A lysine on a loop of the target, the cell division protein ZapA, stood out from a largely helical site. The starting nanobody met it with a salt bridge from CDR3, while CDR1 and CDR2 rested against the helices.

Target sequence: MIHLDCTIMGQPYRLACREGEERTLREAVSYLDGKMCALRDSGKVKGTDRIAVMAALSVAAEFLSVKSPQGPLSDMSILEVKQKLEVMHSVLDKALAPQENLY

Starting binder: QVQLVESGGGLVQAGGSLRLSCAASGFTISVYANAWFRRAPGKEREFVAAILPGSGRTFYTDSVKGRFTISRDHAKNTVSLQMNSLRPEDTAVYYCAAIVGPFGIDDPDEVDYWGQGTRVTVSA

Predicted starting complex, target first:
Amino acid sequence: MIHLDCTIMGQPYRLACREGEERTLREAVSYLDGKMCALRDSGKVKGTDRIAVMAALSVAAEFLSVKSPQGPLSDMSILEVKQKLEVMHSVLDKALAPQENLY
Amino acid sequence: QVQLVESGGGLVQAGGSLRLSCAASGFTISVYANAWFRRAPGKEREFVAAILPGSGRTFYTDSVKGRFTISRDHAKNTVSLQMNSLRPEDTAVYYCAAIVGPFGIDDPDEVDYWGQGTRVTVSA
Repeated sequence: MIHLDCTIMGQPYRLACREGEERTLREAVSYLDGKMCALRDSGKVKGTDRIAVMAALSVAAEFLSVKSPQGPLSDMSILEVKQKLEVMHSVLDKALAPQENLY
Repeated sequence: QVQLVESGGGLVQAGGSLRLSCAASGFTISVYANAWFRRAPGKEREFVAAILPGSGRTFYTDSVKGRFTISRDHAKNTVSLQMNSLRPEDTAVYYCAAIVGPFGIDDPDEVDYWGQGTRVTVSA
């Protein structure tokens, strides 16, 4: 096990990986950090927890778009992601967040 | 600080080809969806093509499918649009766009960063 010290949106993390996986982990960290910073800078989402959720949903939408039928991004794909976000927002509000920043 | 700069526009005869390029500075294109929009005289901006981050899956408006190809070069931090079999109705100012996520990539109101545009004129 090798440990890597990383920063994601200004917060430190110590991550473990197998020897030989360091580059892949650093690229994943860099991609996630870049996505979260872009979301923060866009002003579309406020709050670190909500930015993390939106970053994860964006990655999930990218992944699901590879499995979707060929064609332009449909309103169904966008609607599906919005619906999943609304469910996650409800769960986060109940469990973790005193603020509702996703209005 | 964040900039998108288009190049490669010009005058071309119908049936010809052009390659548009969009250089990004102040950010890395890899975390954005990248798109091309165009605005013909007297019309609103319309979606032309997009490429998703990560997967690199591409999307095109129907009128350009099979003729246009969007691509990215991560090393050069550029987005390109290869336009073949050009028609007079392709005449427009073409805009490079960056969108934080895959949501609303065909909606100009969801674009986070715009280029200044490059003019393409296709003569009959």

None of these binders was made or assayed, so structures and outcomes alike are computed predictions. Numbering is sequential along each chain and follows no antibody scheme. Each trial edited the baseline, meaning the best binder so far, and was compared with it.

In trial 1, the binder bearing F59Q was predicted to engage the target about as tightly as the baseline. Phe59 in CDR2 had rested on target Pro72 and Leu73, and the glutamine variant could not be placed reliably. The tie suggested that the aromatic contact contributed little. Phe59 stayed.

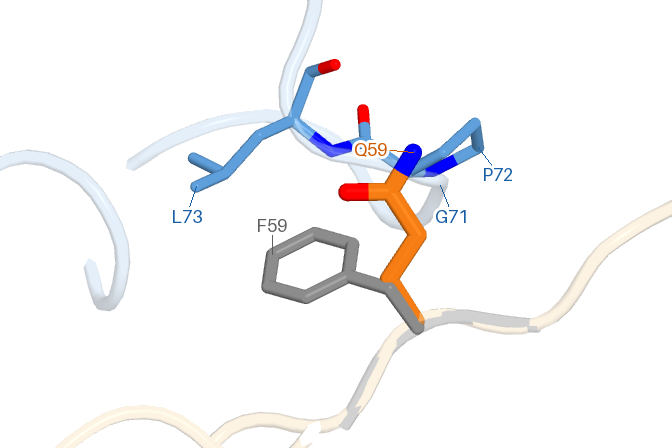
F59Q laid onto the earlier pose near target Gly71, Pro72 and Leu73, with the old side chain gray, the new one orange and target residues blue. In every panel, a dashed line is a polar contact in that particular model; the text follows the consensus of the predictions, so the two can differ.

Introduced together in trial 2, F103Y and G104I were a predicted setback for binding. In CDR3, Phe103 had packed against target Met54 and Ala61, while Gly104 had no steady partner. The variant's pose was uncertain. A hydroxyl may have suited that nonpolar patch poorly, or isoleucine may have strained the loop, but the effects could not be separated.

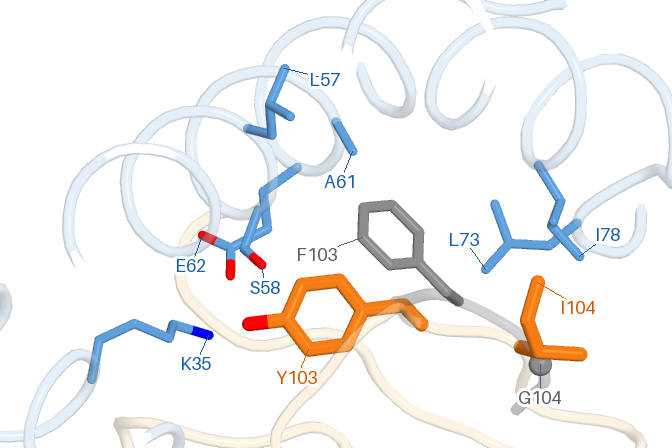
F103Y and G104I laid onto the earlier pose, near target Leu57, Ser58, Ala61 and Glu62.

Trial 3 paired V31D with R57L, and modelled binding was probably looser than the baseline's. Val31 in CDR1 had lain against target Tyr31 and Gly34, with a backbone hydrogen bond to Lys35, and Arg57 in CDR2 had touched target Ser65. No dependable pose emerged. Burying a carboxylate against a helix could be costly, although either edit might have been responsible.

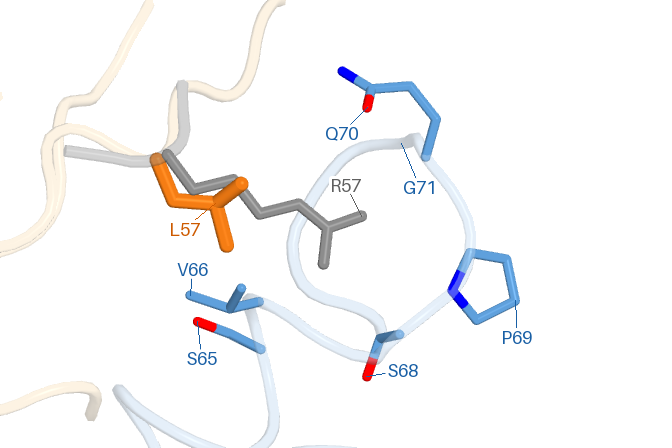
R57L laid onto the earlier pose, beside target Ser65, Val66 and Ser68.

With S55G in trial 4, the computed association with the target seemed to hold. Ser55 in CDR2 had only grazed target Glu62, Ser65 and Val66, so removing its side chain probably sacrificed little. The variant's placement was unresolved, and the edit was not kept.

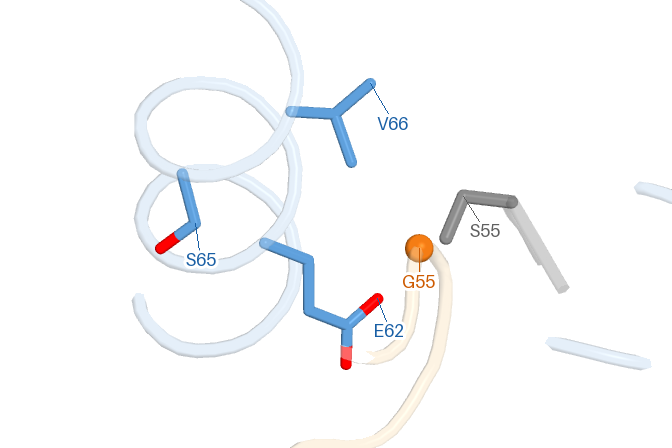
S55G beside target Glu62, Ser65 and Val66.

Trial 5 made V31T, and relative to the baseline, predicted binding deteriorated. Threonine has nearly the shape of valine but trades a methyl for a hydroxyl. There was no trustworthy pose to inspect, yet so close a substitution suggested that the surface at target Tyr31 and Gly34 preferred a nonpolar partner.

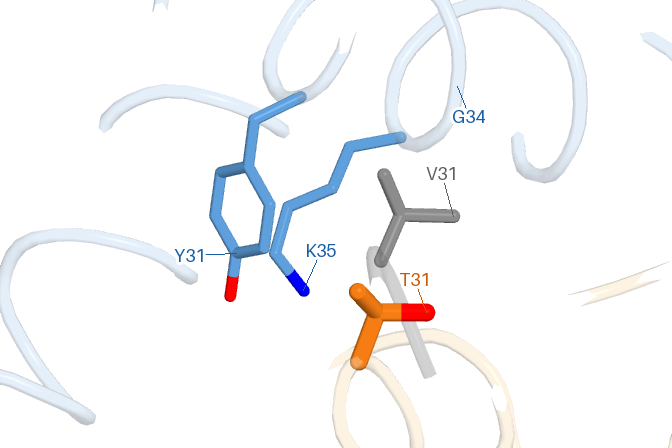
V31T beside target Tyr31, Gly34 and Lys35.

The binder bearing P53Y and R57Q, in trial 6, was expected to engage the target less tightly than the baseline. In CDR2, Pro53 had sat against target Glu62, and binder Arg57 against target Ser65. The pair replaced a compact, rigid residue with a bulky aromatic and removed a positive charge. Without a settled pose, the contacts could not explain the loss.

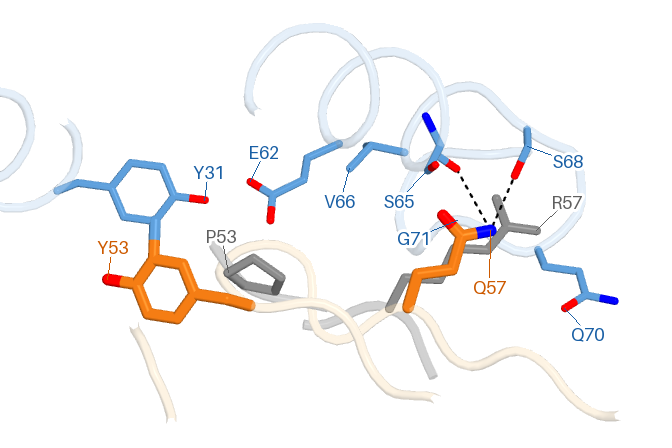
P53Y and R57Q near target Tyr31, Glu62, Ser65 and Val66.

Introduced alone in trial 7, P53V was a setback for modelled binding. Whether valine kept the contact with target Glu62 was unclear, because the variant could not be positioned with confidence. Valine is also small and nonpolar, so proline's particular shape, or its restraint of the CDR2 backbone, was probably what mattered.

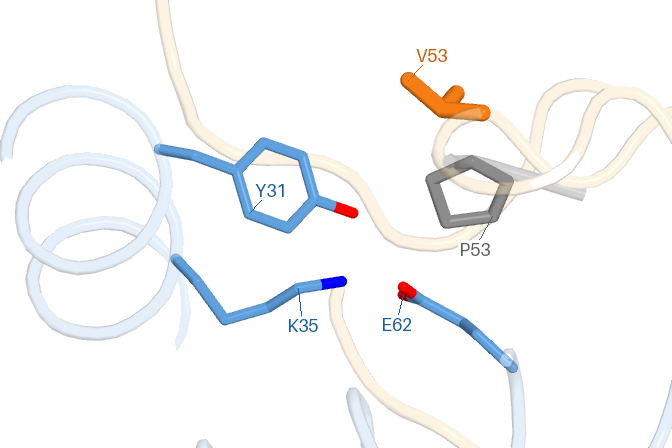
P53V laid onto the earlier pose, near target Tyr31, Lys35 and Glu62.

Trial 8 combined P53E with R57Q, and the prediction was probably a looser complex than the baseline's. The new contacts were undetermined. Besides removing the proline, the pair put an acid where the binder had met target Glu62, which could add repulsion, though the share owed to R57Q was unknown.

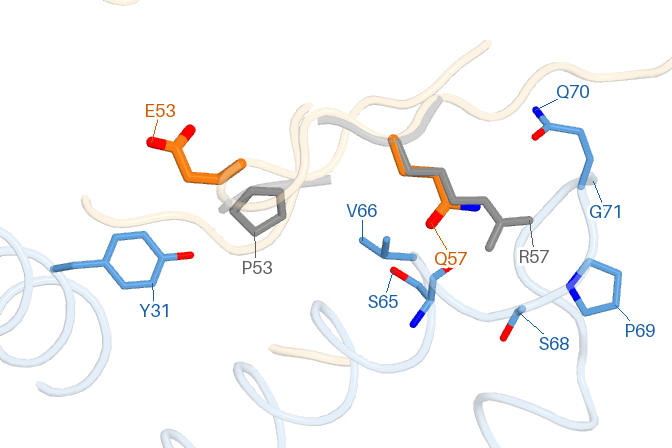
P53E and R57Q laid onto the earlier pose, near target Tyr31, Ser65 and Val66.

With N34M and S55T in trial 9, the predicted association seemed to improve. Position 34 in CDR1 made no steady target contact as either residue. Binder Thr55 brushed target Glu62 and Ser65, much as serine had, so the contacts did not explain the gain. Methionine may have improved the nanobody's internal packing, or threonine may have steadied CDR2. Both edits entered the baseline.

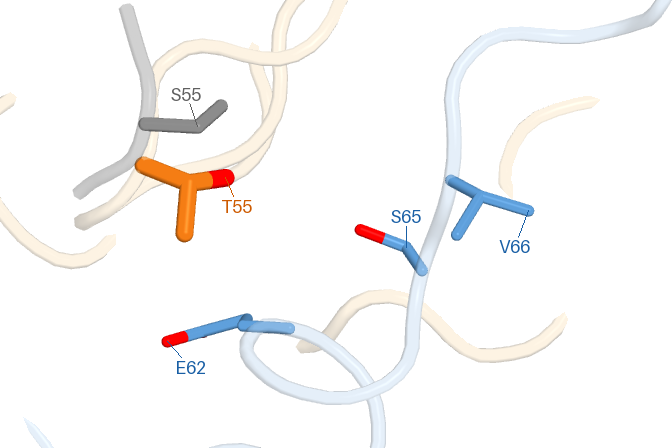
S55T beside target Glu62, Ser65 and Val66.

Trial 10 made G54L, and relative to the new baseline, computed binding improved greatly. Gly54 in CDR2 had scarcely reached target Tyr31. Leucine packed against target Tyr31 and Val59 and made a backbone hydrogen bond to Glu62. Binder Thr55 gained a backbone hydrogen bond to the same glutamate, while binder Val100 lost its packing on target Lys44. Leucine probably covered a hydrophobic patch that glycine had left open, seating the loop for those hydrogen bonds. The edit was carried forward.

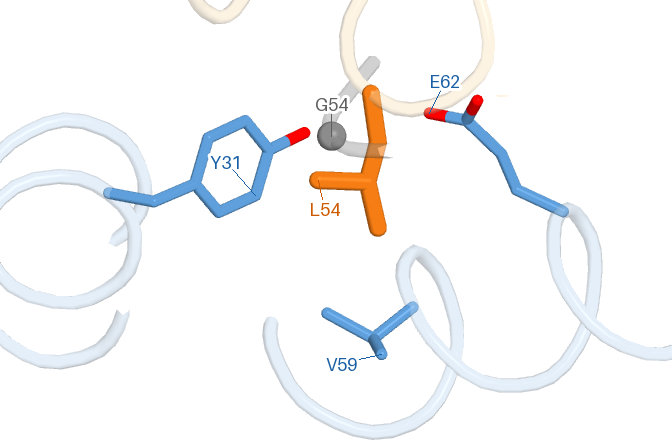
G54L beside target Tyr31, Val59 and Glu62.

In trial 11, the binder bearing E110D was modelled as engaging the target about as tightly as the baseline. Glu110 in CDR3 had held target Lys44 through a backbone hydrogen bond and a salt bridge. The shorter aspartate kept only the backbone bond, in a shifted pose, which suggested that this salt bridge was dispensable. The baseline retained Glu110.

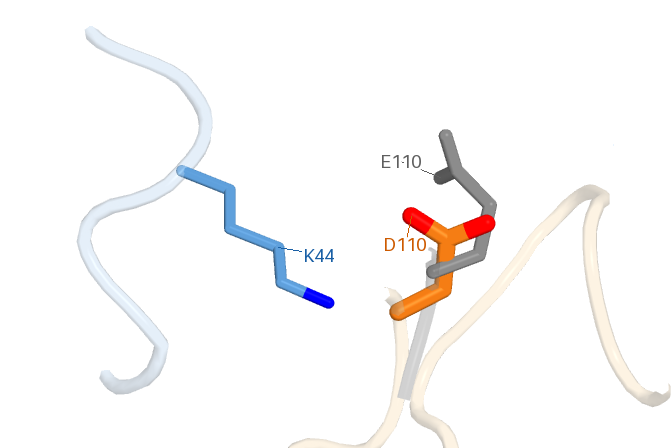
E110D beside target Lys44.

Introduced in trial 12, V31R was a predicted setback for binding. Arginine preserved valine's contacts with target Tyr31, Gly34 and Lys35, and added hydrogen bonds to target Ser30 and to the backbone of Ser30 and Tyr31. Binder Arg57 also reached target Val66. The new bonds may not have repaid the cost of desolvating and ordering a long, charged side chain.

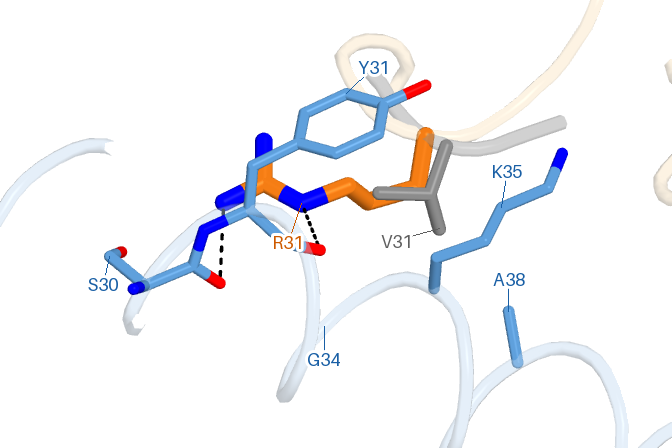
V31R beside target Ser30, Tyr31, Gly34 and Lys35.

Trial 13 made P102V, and computed binding was probably indistinguishable from the baseline's. Pro102 in CDR3 had leaned on target Ser58, and valine touched both Ser58 and Glu62 as the pose moved. Unlike binder Pro53, this proline appeared replaceable by another small nonpolar residue. The edit was not adopted.

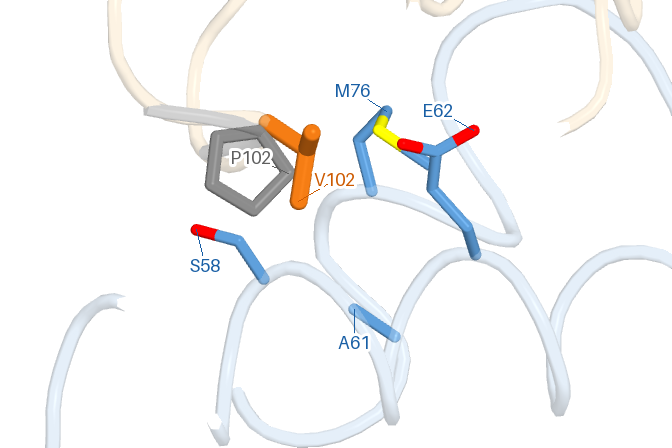
P102V with the old binder laid onto the new pose, near target Ser58, Ala61 and Glu62.

With G101N in trial 14, the modelled association seemed to deteriorate. Gly101 in CDR3 had lightly touched target Ser58, whereas asparagine skimmed target Met54 in an altered pose. Binder Val100 gained packing on target Lys35, and binder Asp106 a salt bridge with target Lys82. Those gains did not account for the result; the loop may have needed glycine's small size or backbone freedom.

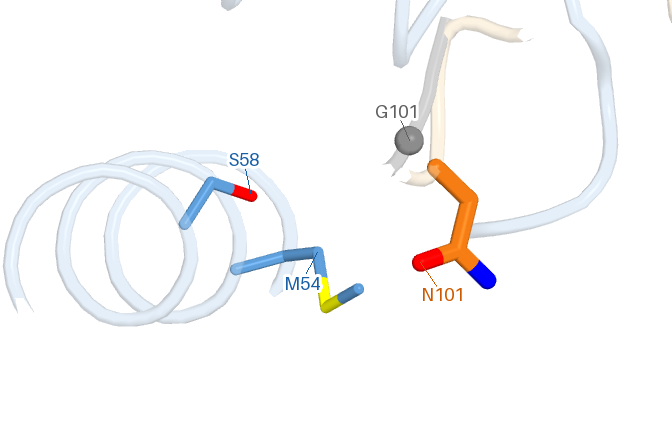
G101N beside target Met54 and Ser58.

Trial 15 made V31W, and relative to the baseline, expected binding weakened. Tryptophan retained the packing on target Tyr31, Gly34 and Lys35, kept the backbone hydrogen bond and extended to target Ala38. Alongside the threonine and arginine results, this suggested that the helix face suited a side chain that was both compact and nonpolar.

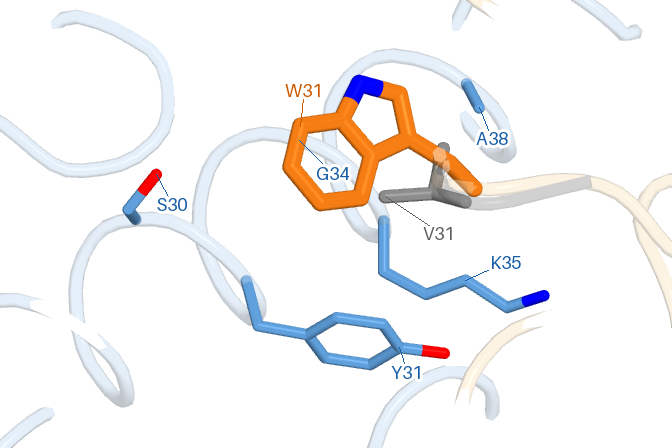
V31W beside target Tyr31, Gly34, Lys35 and Ala38.

The binder bearing P53K and D112Q, in trial 16, was predicted to engage the target far less tightly than the baseline. Binder Pro53 had contacted target Glu62, and Asp112 in CDR3 had formed a salt bridge with target Lys44. No reliable structure showed whether the new lysine found the glutamate. Losing the proline and neutralizing the aspartate could each have contributed.

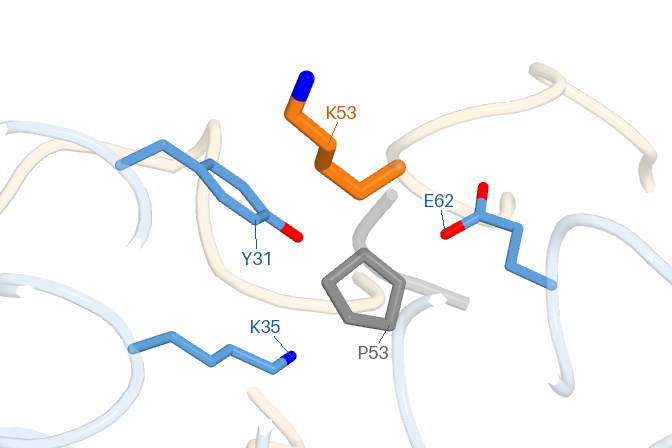
P53K near target Tyr31, Lys35 and Glu62.

Introduced together in trial 17, L52R and F103K were a large setback for computed binding. Arginine in CDR2 still lay against target Glu62, as Leu52 had. Binder Phe103 had packed on target Ala61 and Leu85 in this baseline, but lysine found no lasting contact. The pose shifted, parting binder Leu54 from target Val59 and binder Arg57 from target Ser65. Offering a charge to a hydrophobic patch was a plausible cause, although F103K was not tried alone.

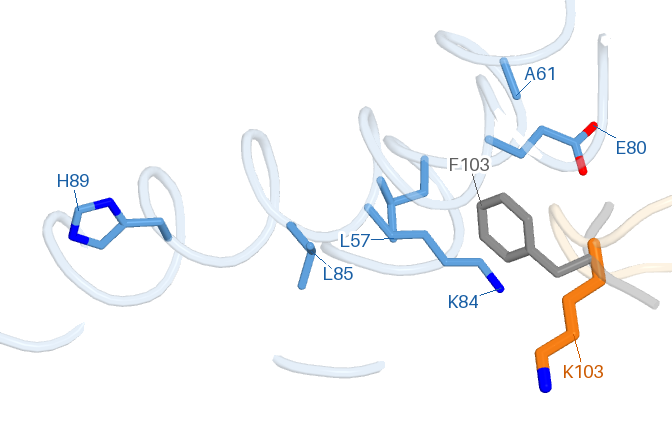
F103K near target Leu57, Ala61, Lys84 and Leu85.

Trial 18 paired Y32I with L54M, and predicted binding was probably far looser than the baseline's. Isoleucine in CDR1 touched target Ala38, as Tyr32 had. Methionine kept leucine's contacts and added packing on target Glu62 and Phe63, while binder Val100 and Asp112 gained packing on target Ser42 and Lys44, respectively. The contacts did not explain so large a loss, and neither edit could be singled out.

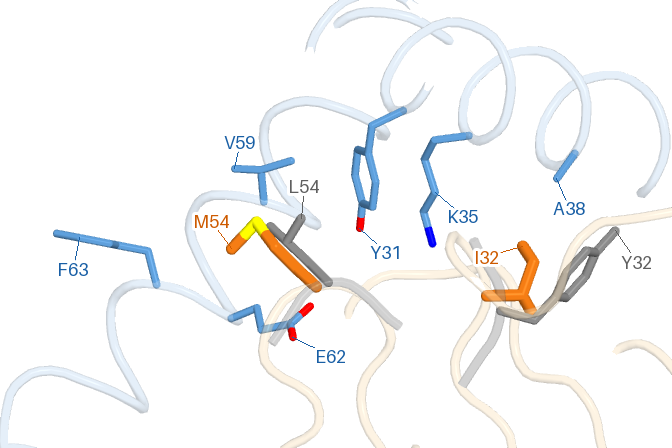
Y32I and L54M near target Tyr31, Ala38, Val59, Glu62 and Phe63.

With P53H and V100E in trial 19, the modelled association seemed to deteriorate sharply. Val100 in CDR3 had nestled against target Ala38 and Leu39, with a backbone hydrogen bond to Lys35. The variant had no convincing placement. Glutamate would probably suit that nonpolar surface poorly, but the proline facing target Glu62 was lost at the same time.

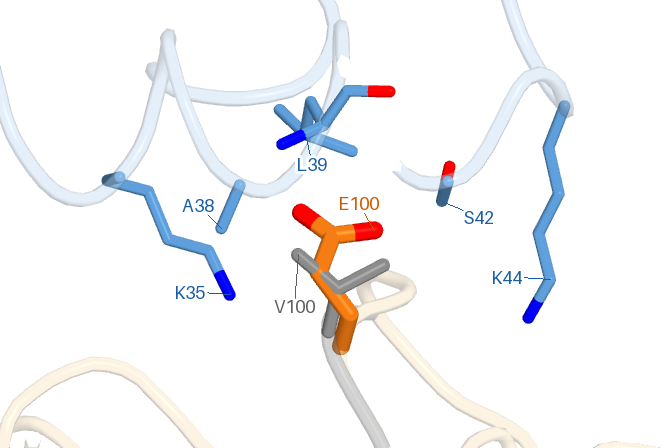
V100E near target Lys35, Ala38, Leu39, Ser42 and Lys44.

The best design overall was the baseline from trial 10, carrying N34M, G54L and S55T. Its predicted binding was far better than that of the start, and its interface was modelled with moderate confidence.

Final binder: QVQLVESGGGLVQAGGSLRLSCAASGFTISVYAMAWFRRAPGKEREFVAAILPLTGRTFYTDSVKGRFTISRDHAKNTVSLQMNSLRPEDTAVYYCAAIVGPFGIDDPDEVDYWGQGTRVTVSA

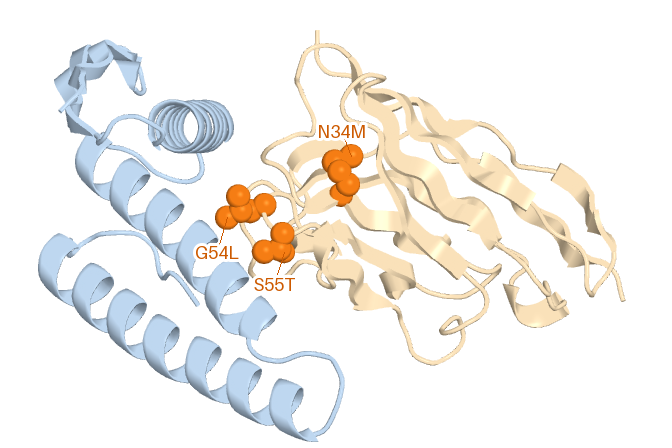
The whole final complex, with the target pale blue, the binder pale orange and side chains that differ from the start as orange spheres.

The predictions favored, most clearly, leucine at binder position 54, covering target Tyr31 and Val59. Around it, CDR2 gathered on target Glu62, with packing from Leu52 and Pro53 and hydrogen bonds from Leu54 and Thr55. Binder Thr55 and Met34 were supported only as a pair. In CDR1, a compact, nonpolar valine at position 31 best suited the target helix around Gly34, with binder Tyr32 alongside on target Ala38.

In CDR3, the predictions favored glycine at 101. On the weaker evidence of paired edits, they also favored nonpolar Val100 against target Ala38 and Leu39, Phe103 against target Ala61 and Leu85, and acidic Asp112 facing target Lys44. Binder positions 59, 102 and 110 tolerated the substitutions tried. The predictions argued against replacing binder Pro53, adding polarity or bulk at 31 and, less certainly, placing charges at 100 or 103. Extra contacts alone were a poor guide, since several variants gained them while predicted binding fell.